# Recognition of an Aromatic Helical Surface on EpsJ

A surface that mixes aromatic rings with charged side chains poses a double problem: a partner must cover the nonpolar area without stranding polar groups away from water. Such a site, largely helical, lies near the C-terminal end of this sequence from the putative glycosyltransferase EpsJ of Lacticaseibacillus paracasei.

Target: MKETMPYEKKLILENADVSESDKKPIISIIVPFYNASLTLDRLLESIRKQTFPKFEVIGIDDGSVDDSSSVFKRFRERDPRFVLLRQDNKGQSAARSAGLKIARGNFVTFADADDFVDARWLSLLHTTITKYNADISMCAFYNYSPENHRYYPSRFPSKNVVWDKKSAMSAWLTDEEFKSFLWNKLFKKTVLDRIDMSPDFNFMEDVYINGQALQFAEVIASCQEVGYYYVINPQSKMHSSFLDQDAKAFYFLTDFIKVASNEQNLQDFGQIRTIKIAMATVERMKKNDLPKNKKLIFEVYKQVKSLSPVAFNYFKGPTQFFLFWIKLTGEVFLPLKLRRKIVVFRDYFVARRIG

Starting minibinder: MKFMSDEGMNEEEKRLWRQLKRAMRKVLRDARKSGGKVSKKDMRRVMDLFLELLDSLLKNGKMELGFRVFEDVQQFLKELIKLQ

A model of the two together, with the target as the first chain:
């Protein structure tokens, strides 16, 4: 009973006797966490060191049973910008939604508990959003491998751009210059207040969140400088079992993308995004997942078969050949396995030519 | 169609490569005779042989050979597309 109360939220409200205008943050950083005691300190320390000073950190403890809350409380004790809420384990989407409801900043961003950030992360995002009077800004990121201490740059954003709604949606649909991650973006809070932050699935929920946000945004801007470090975590593969909700996510996102792309007259780009989602969905599957997911596999085939010439020709190299193979044979799973293996060989050649 | 040599392959990989080449040639020959028709069973055999060969080449660290095999399969698919 007692542990289900939002005690930490009440404490913050009770301490609001100081003028809120003098202490109001510009940016709210929402940090959901669950059993993150080994990584959370690194993230929070990198956030504490931000060169942009006017922020709050809203930690949402999603029912941790390890020392995660104690780690966060140490930062709260040293820095009044850190705020802690607790909830029963309801998942990352519910935690983000809870954080958004109490966020006081004009702008909102997110961070994952196992990652860390550059000292200029917030200043890069804030400078970009204010310079262009944008509704959403984004920065570049690196993937970081703690196993070999090596950084792998993303190629996105590869340059500074300013988009209107239609251009940003086309970029979101190609998943190239607009990746669907939340943590490399800064959103006007008023945009996020209008969308559903907690869909009934966890795989690719960020695609849905970004697609909705873009429906309420008019100006989107990017900065090619690196602000965020995504930490590659082998443990996350242990949570990659194919679930019934993963199949639901595919069907839901396919319908959402079809409607959203039609509204902007971007039907070919909608097909491109649907194929990328289909590939990601099938790549999570194993052979023993196929018997109960035959309808999903057949739907992927139908999506490939129905590709317009423009959407089909968007795909290059190995991907286009395996999509043609799917069209020709009706086989989906095996061609996508072959595609994954060819990427391994191709990456070997790229590495040797660069080294 | 001219296929790469099997230099650098072990005996099992050479066997798989010979079978894969034969399977691809059969598909092309049948497609030329039928005005583009392609047997799903025959294409499945090409896919299975290609996967098995790539698995062996990857396991044995023969990355360059694996990519060269893919280039030949890519050319095979280009020829098949022309017949469609």
């Amino acid at each position: 009973m007692k542990e289900t109360m939002p005690y930490e939220k009440k404490l913050i409200l009770e301490n609001a006797d100081v003028s809120e205008s003098d202490k109001k943050p510009i940016i709210s950083i929402i940090v959901p966490f669950y059993n993150a005691s080994l990584t959370l300190d690194r993230l929070l320390e990198s956030i504490r060191k931000q060169t942009f000073p006017k922020f709050e950190v809203i930690g949402i403890d999603d029912g941790s049973v390890d020392d995660s809350s104690s780690v966060f409380k140490r930062f709260r004790e040293r820095d009044p910008r850190f705020v802690l809420l607790r909830q029963d384990n309801k998942g990352q989407s519910a935690a983000r939604s809870a954080g958004l409801k109490i966020a006081r900043g004009n702008f909102v961003t997110f961070a994952d508990a196992d990652d860390f950030v550059d000292a200029r992360w917030l200043s890069l995002l804030h400078t970009t959003i204010t310079k262009y009077n944008a509704d959403i800004s984004m920065c570049a990121f690196y993937n970081y491998s703690p196993e070999n201490h090596r950084y792998y740059p993303s190629r996105f954003p590869s340059k500074n751009v300013v988009w209107d709604k239609k251009s940003a949606m086309s970029a979101w649909l190609t998943d190239e210059e607009f990746k669907s991650f939340l943590w490399n973006k800064l959103f006007k809070k008023t945009v996020l207040d209008r969308i559903d932050m907690s869909p009934d699935f966890n795989f690719m929920e960020d695609v849905y969140i970004n697609g909705q946000a873009l429906q309420f945004a008019e100006v989107i801007a990017s900065c090619q400088e690196v602000g965020y470090y995504y930490v590659i975590n082998p443990q996350s593969k242990m949570h990659s079992s194919f679930l019934d909700q993963d199949a639901k996510a595919f069907y839901f996102l396919t319908d959402f993308i079809k409607v959203a792309s039609n509204e902007q007259n971007l039907q070919d780009f909608g097909q491109i995004r649907t194929i990328k989602i289909a590939m990601a969905t099938v790549e999570r599957m194993k052979k023993n997942d196929l018997p109960k997911n035959k309808k999903l596999i057949f739907e992927v085939y139908k999506q490939v078969k129905s590709l317009s010439p423009v959407a089909f020709n968007y795909f290059k190299g190995p991907t286009q050949f395996f999509l043609f193979w799917i069209k020709l044979t009706g086989e989906v799973f095996l061609p996508l396995k072959l595609r994954r293996k060819i990427v391994v060989f191709r990456d070997y050649f790229v590495a040797r030519r660069i080294g | 169609m001219k296929f790469m040599s099997d230099e650098g392959m072990n005996e099992e990989e050479k066997r798989l490569w010979r079978q894969l080449k034969r399977a691809m040639r059969k598909v092309l020959r049948d497609a030329r005779k039928s005005g583009g028709k392609v047997s799903k069973k025959d294409m499945r055999r090409v896919m299975d042989l290609f996967l098995e060969l790539l698995d062996s080449l990857l396991k044995n660290g023969k990355m360059e050979l694996g990519f060269r095999v893919f280039e030949d399969v890519q050319q095979f698919l280009k020829e098949l597309i022309k017949l469609q």

The 84-residue binder met the site with its second and third helices; residues numbered above 300 belong to the target. Each step was compared with the working design, the best variant up to that point. All structures and outcomes were computed, and none was tested by experiment.

## Step 1: F67W

Once F67W was introduced, the predicted interaction strengthened. On helix 3, F67 had rested against R346 and F349. The larger indole kept both and reached I342 and F345, plausibly covering more nonpolar surface. The mutation was carried forward.

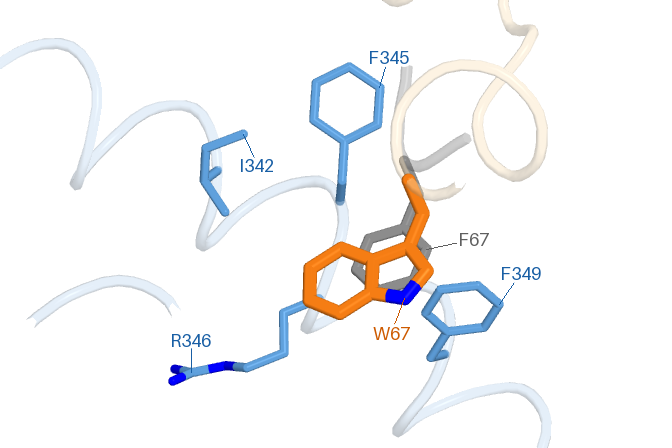
F67W beside target I342, F345, R346 and F349, with the old side chain gray, the new one orange and target residues blue. These views use one predicted model apiece and draw its polar contacts as dashes; only those that persist from model to model count as bonds in the text.

## Step 2: L58F/I81M

When L58F/I81M entered the working design, modelled binding weakened. Position 58 on helix 2 added V344 to its contact with F345, and position 81 on helix 3 added F312 to F324. These gains did not explain the decline, and the pair was dropped.

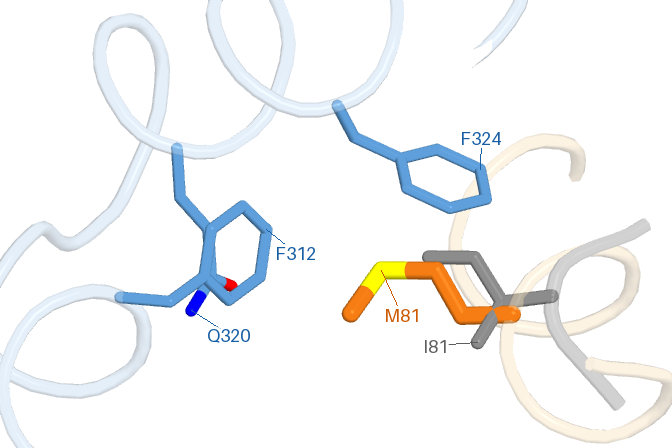
I81M near target F312, Q320 and F324.

## Step 3: M63S/G66W

The M63S/G66W variant was predicted to perform far worse than the working design and was discarded. On helix 3, M63 had lain against F345 and Y348, while G66 grazed F345. The variant could not be placed reliably, so lost methionine packing and crowding by tryptophan remained only possible causes.

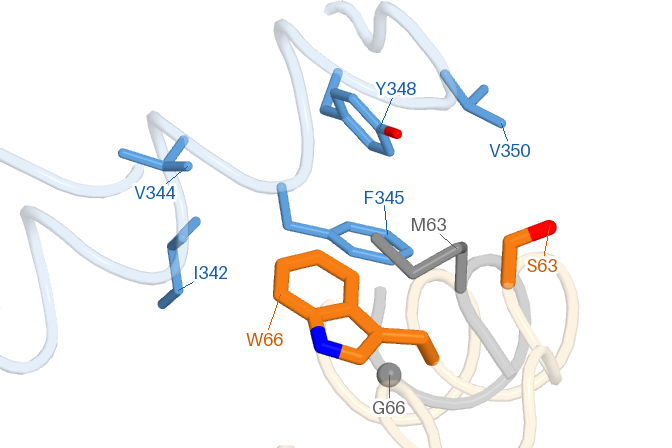
M63S/G66W near target I342, V344, F345 and Y348.

## Step 4: F50M/Q74N

Taken as a pair, F50M/Q74N appeared to favor binding in the model. On helix 2, flexible M50 touched F321, L338 and I342, whereas F50 in the working design had met only F321. On helix 3, the shorter amide N74 retained F321. Neighboring contacts also shifted, and this step alone could not divide the credit. Both mutations were kept.

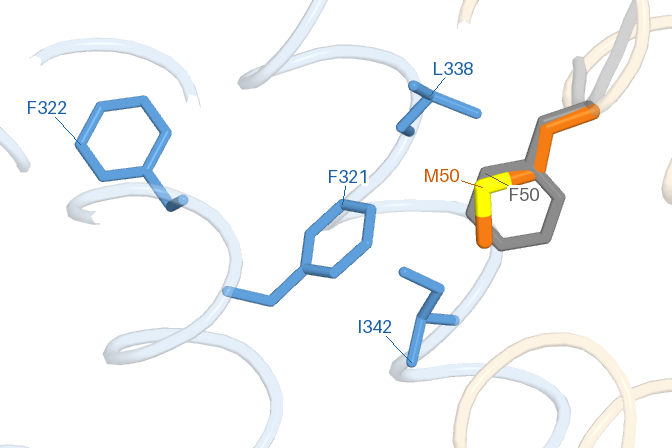
F50M among target F321, F322, L338 and I342.

## Step 5: L51E

Variant L51E was predicted to enhance affinity and became the working design. On helix 2, leucine had touched L338 and K341. Glutamate preserved that packing and formed salt bridges with K337 and K341, while N74 gained a hydrogen bond to Q320. Either the charge pairing or the wider adjustment may have helped.

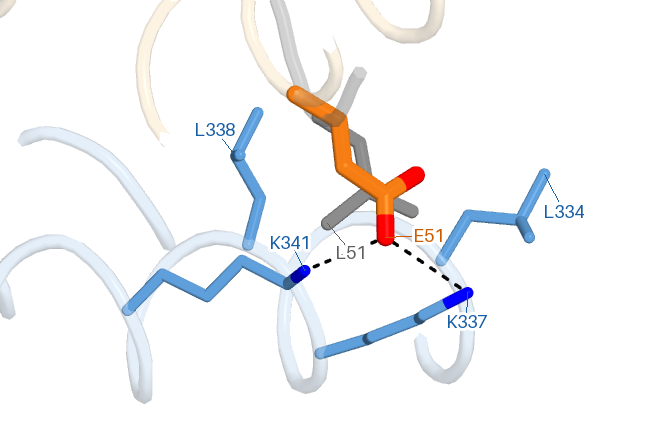
L51E beside target L334, K337, L338 and K341.

## Step 6: M50F

Once M50F restored phenylalanine, the computed interaction persisted essentially unaltered, and M50 stayed. Both side chains here reached F321, L338 and I342, although the variant lost the salt bridge from R44 to E331. This tolerance suggested that Q74N had supplied the benefit in step 4.

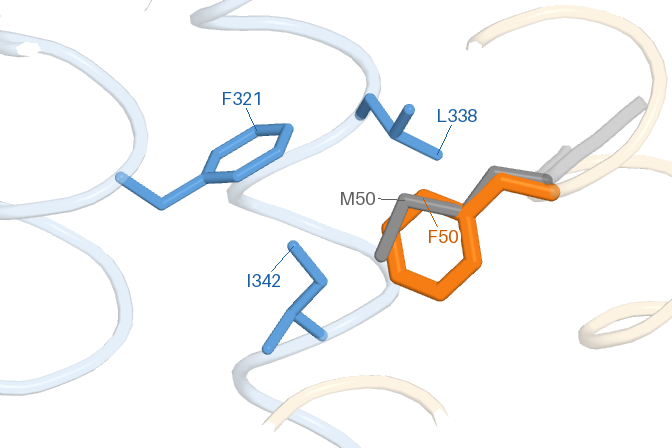
M50F against target F321, L338 and I342.

## Step 7: F70I/K78I

When F70I/K78I was introduced into helix 3, predicted binding weakened sharply. F70 had spanned G317, P318, F321 and I342, but isoleucine reached only I342 and F345. I78 lost the lysine's hold on F324. Removing the broad ring was a plausible cause, though not an isolated one. Neither mutation was retained.

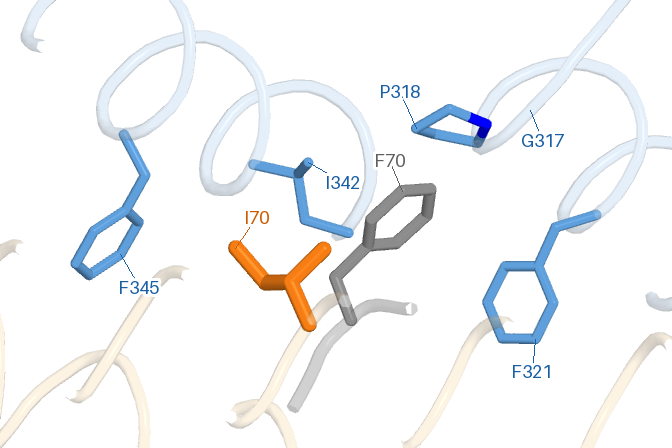
F70I near target G317, P318, F321, I342 and F345.

## Step 8: N74L

Against the target, N74L performed far worse in the model than the working design. Leucine, similar in size but unable to hydrogen-bond through its side chain, kept F321 while losing the bond to Q320 and the contact with F324. The position apparently suited a small amide, and N74 remained.

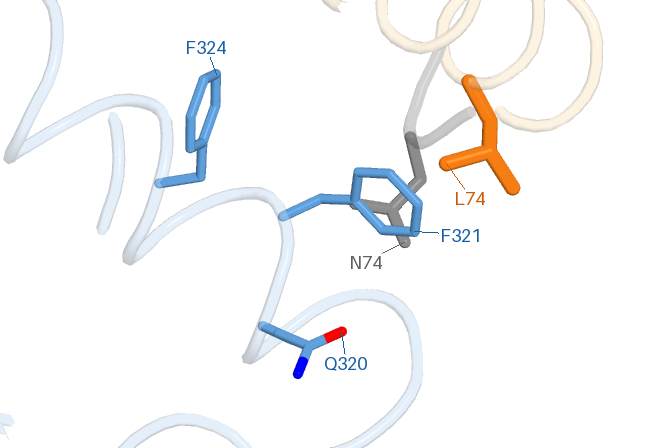
N74L beside target Q320, F321 and F324.

## Step 9: M43E/W67V

Taken together, M43E/W67V appeared to favor predicted binding, and both were adopted. On helix 2, E43 kept methionine's contacts with W325 and T329 but lost L328. V67 touched only Y348 and F349, giving up most of tryptophan's reach, while L54, D55 and L58 settled against K341. The local losses did not explain the improvement; the helices may have seated differently.

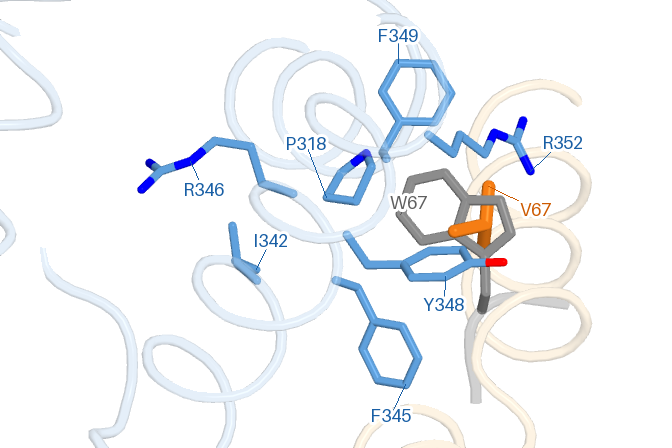
W67V among target P318, I342, F345, R346, Y348 and F349.

## Step 10: M47I

Variant M47I was computed to preserve affinity. The branched side chain on helix 2 held W325 and L338 while releasing P335, which suggested that the proline contact was dispensable. The working design kept M47.

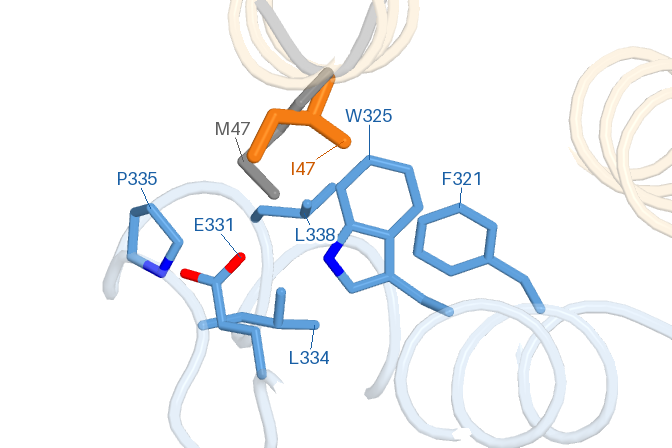
M47I near target W325, P335 and L338.

## Step 11: V67L

With V67L in place, the modelled interaction was about as strong as before. Leucine added P318, F345 and R352 to valine's contacts with Y348 and F349. Greater reach at this position was evidently no guarantee of improvement, and V67 stayed.

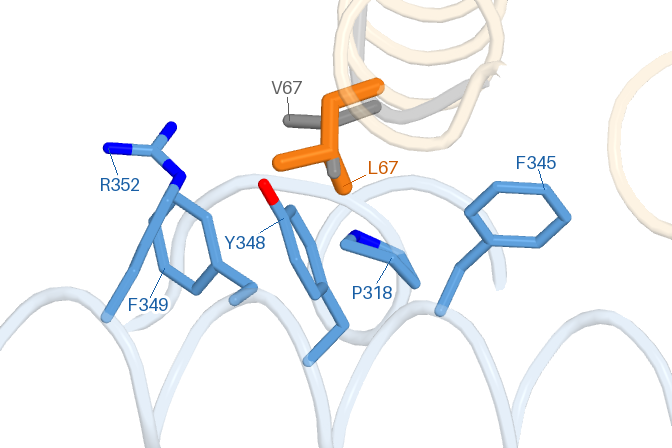
V67L among target P318, F345, Y348, F349 and R352.

## Step 12: R44H/M47H

When R44H/M47H was introduced into helix 2, predicted binding weakened. H44 made no lasting contact to replace the salt bridge with E331, and H47 kept W325 but lost P335 and L338. Short, polar imidazoles probably substituted poorly for arginine's charge, methionine's nonpolar reach, or both. The pair was set aside.

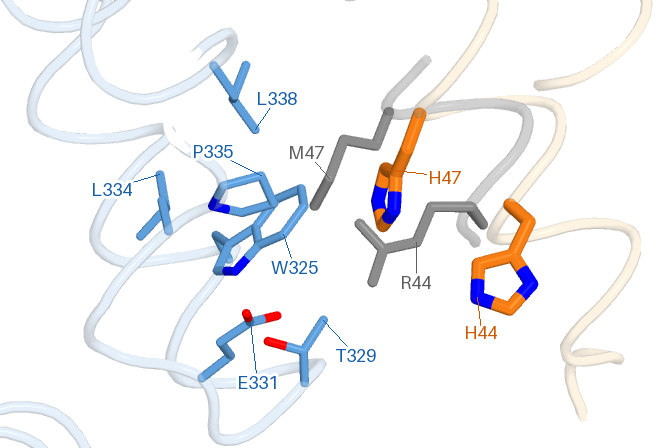
R44H/M47H near target W325, E331, P335 and L338.

## Step 13: R44T/L77K

The R44T/L77K variant was expected to bind far more weakly than the working design and was rejected. R44 had paired with E331, and L77 on helix 3 had nestled among F321, F324 and W325. No dependable arrangement emerged for the variant. Burying a charge among those rings would probably be costly, although the loss of arginine could have contributed.

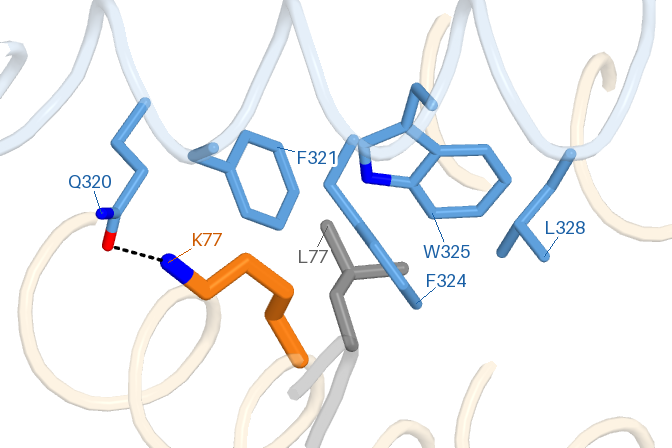
L77K beside target F321, F324 and W325.

## Step 14: L54Y/F70K

As a pair, L54Y/F70K appeared to disfavor binding strongly in the model and was not kept. L54 on helix 2 had touched K341 and F345, while F70 had covered P318, F321, I342 and F345. The variant's placement was uncertain. Lysine may have been ill suited to that nonpolar patch, or tyrosine too bulky for its position.

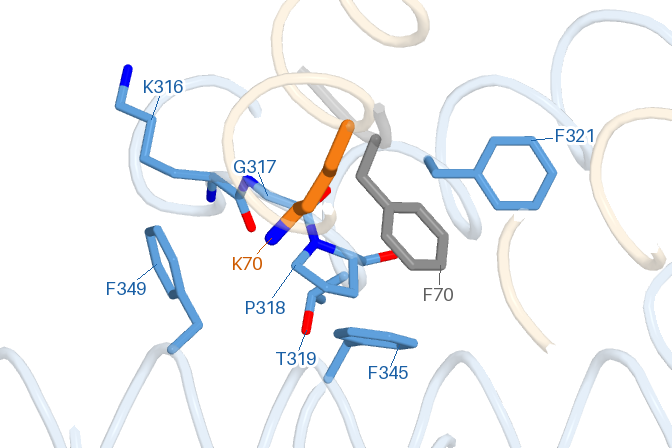
F70K, laid onto the earlier design's pose, near target P318, F321 and F345.

## Step 15: K78R

Variant K78R was classed as affinity-preserving in the predictions, so K78 remained. Arginine kept the contact with F324 and hydrogen-bonded to Q320, but N74 lost its own bond to that residue. One polar contact seemed to have replaced another.

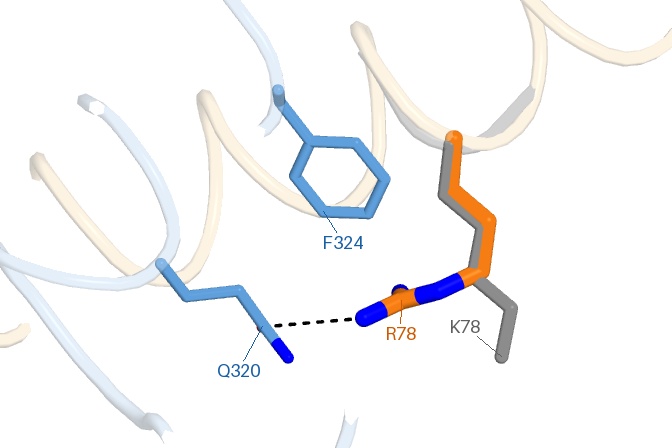
K78R beside target Q320 and F324.

## Step 16: E51M/L80A

Once E51M/L80A was introduced, the predicted interaction held roughly steady. M51 kept L338 and gained P335, giving up K337 and the salt bridge to K341. On helix 3, A80 still touched L328, whose backbone gained a hydrogen bond from Q84, while N74 lost its bond to Q320. New contacts may have offset the losses, so neither the charge at 51 nor that bond appeared indispensable. The working design was unchanged.

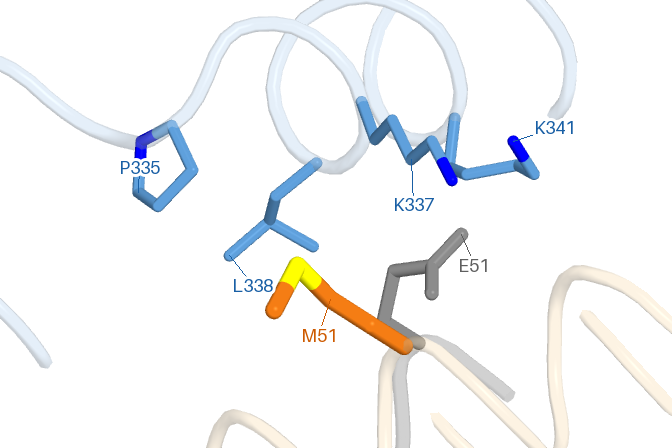
E51M near target P335, K337, L338 and K341.

## The resulting design

The best design was that of step 9, which carried M43E/F50M/L51E/F67V/Q74N relative to the start. It was predicted to bind far better than the starting binder, with a confidently modelled interface.

Final sequence: MKFMSDEGMNEEEKRLWRQLKRAMRKVLRDARKSGGKVSKKDERRVMDLMEELLDSLLKNGKMELGVRVFEDVNQFLKELIKLQ

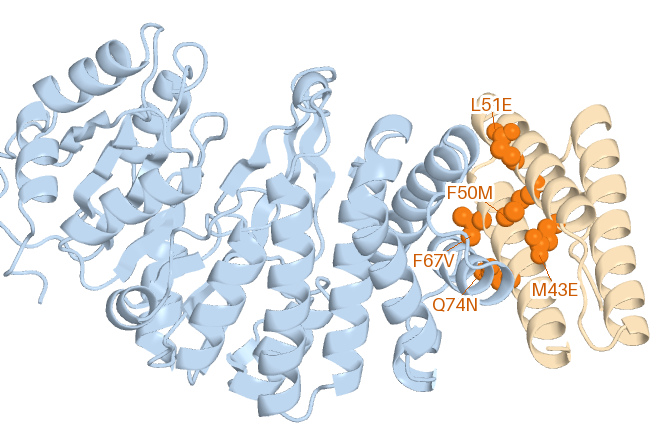
The whole final complex, with the target pale blue, the binder pale orange and side chains that differ from the start as orange spheres.

## What the site asks of a binder

The predictions favored a nonpolar core on the binder: aromatic F70 over P318 and F321, aliphatic L77 among the target's rings, and L54, L58 and M63 around F345. Support for these came from contacts and paired mutations. Methionine or isoleucine served at 47, methionine or phenylalanine at 50, and valine or leucine at 67 alongside E43.

The clearest polar preference was for asparagine over leucine at 74, near Q320. Glutamate at 51 suited the neighboring target lysines better than leucine, though methionine matched it when paired with L80A. R44, D55 and E64 supplied further salt bridges to E331, K341 and R352, respectively.

The predictions argued against combinations that put lysine at 70 or 77, removed the ring at 70, placed histidines at 44 and 47, or shrank 63 while enlarging 66. They also disfavored L58F/I81M, showing that wider contact alone did not ensure stronger modelled binding.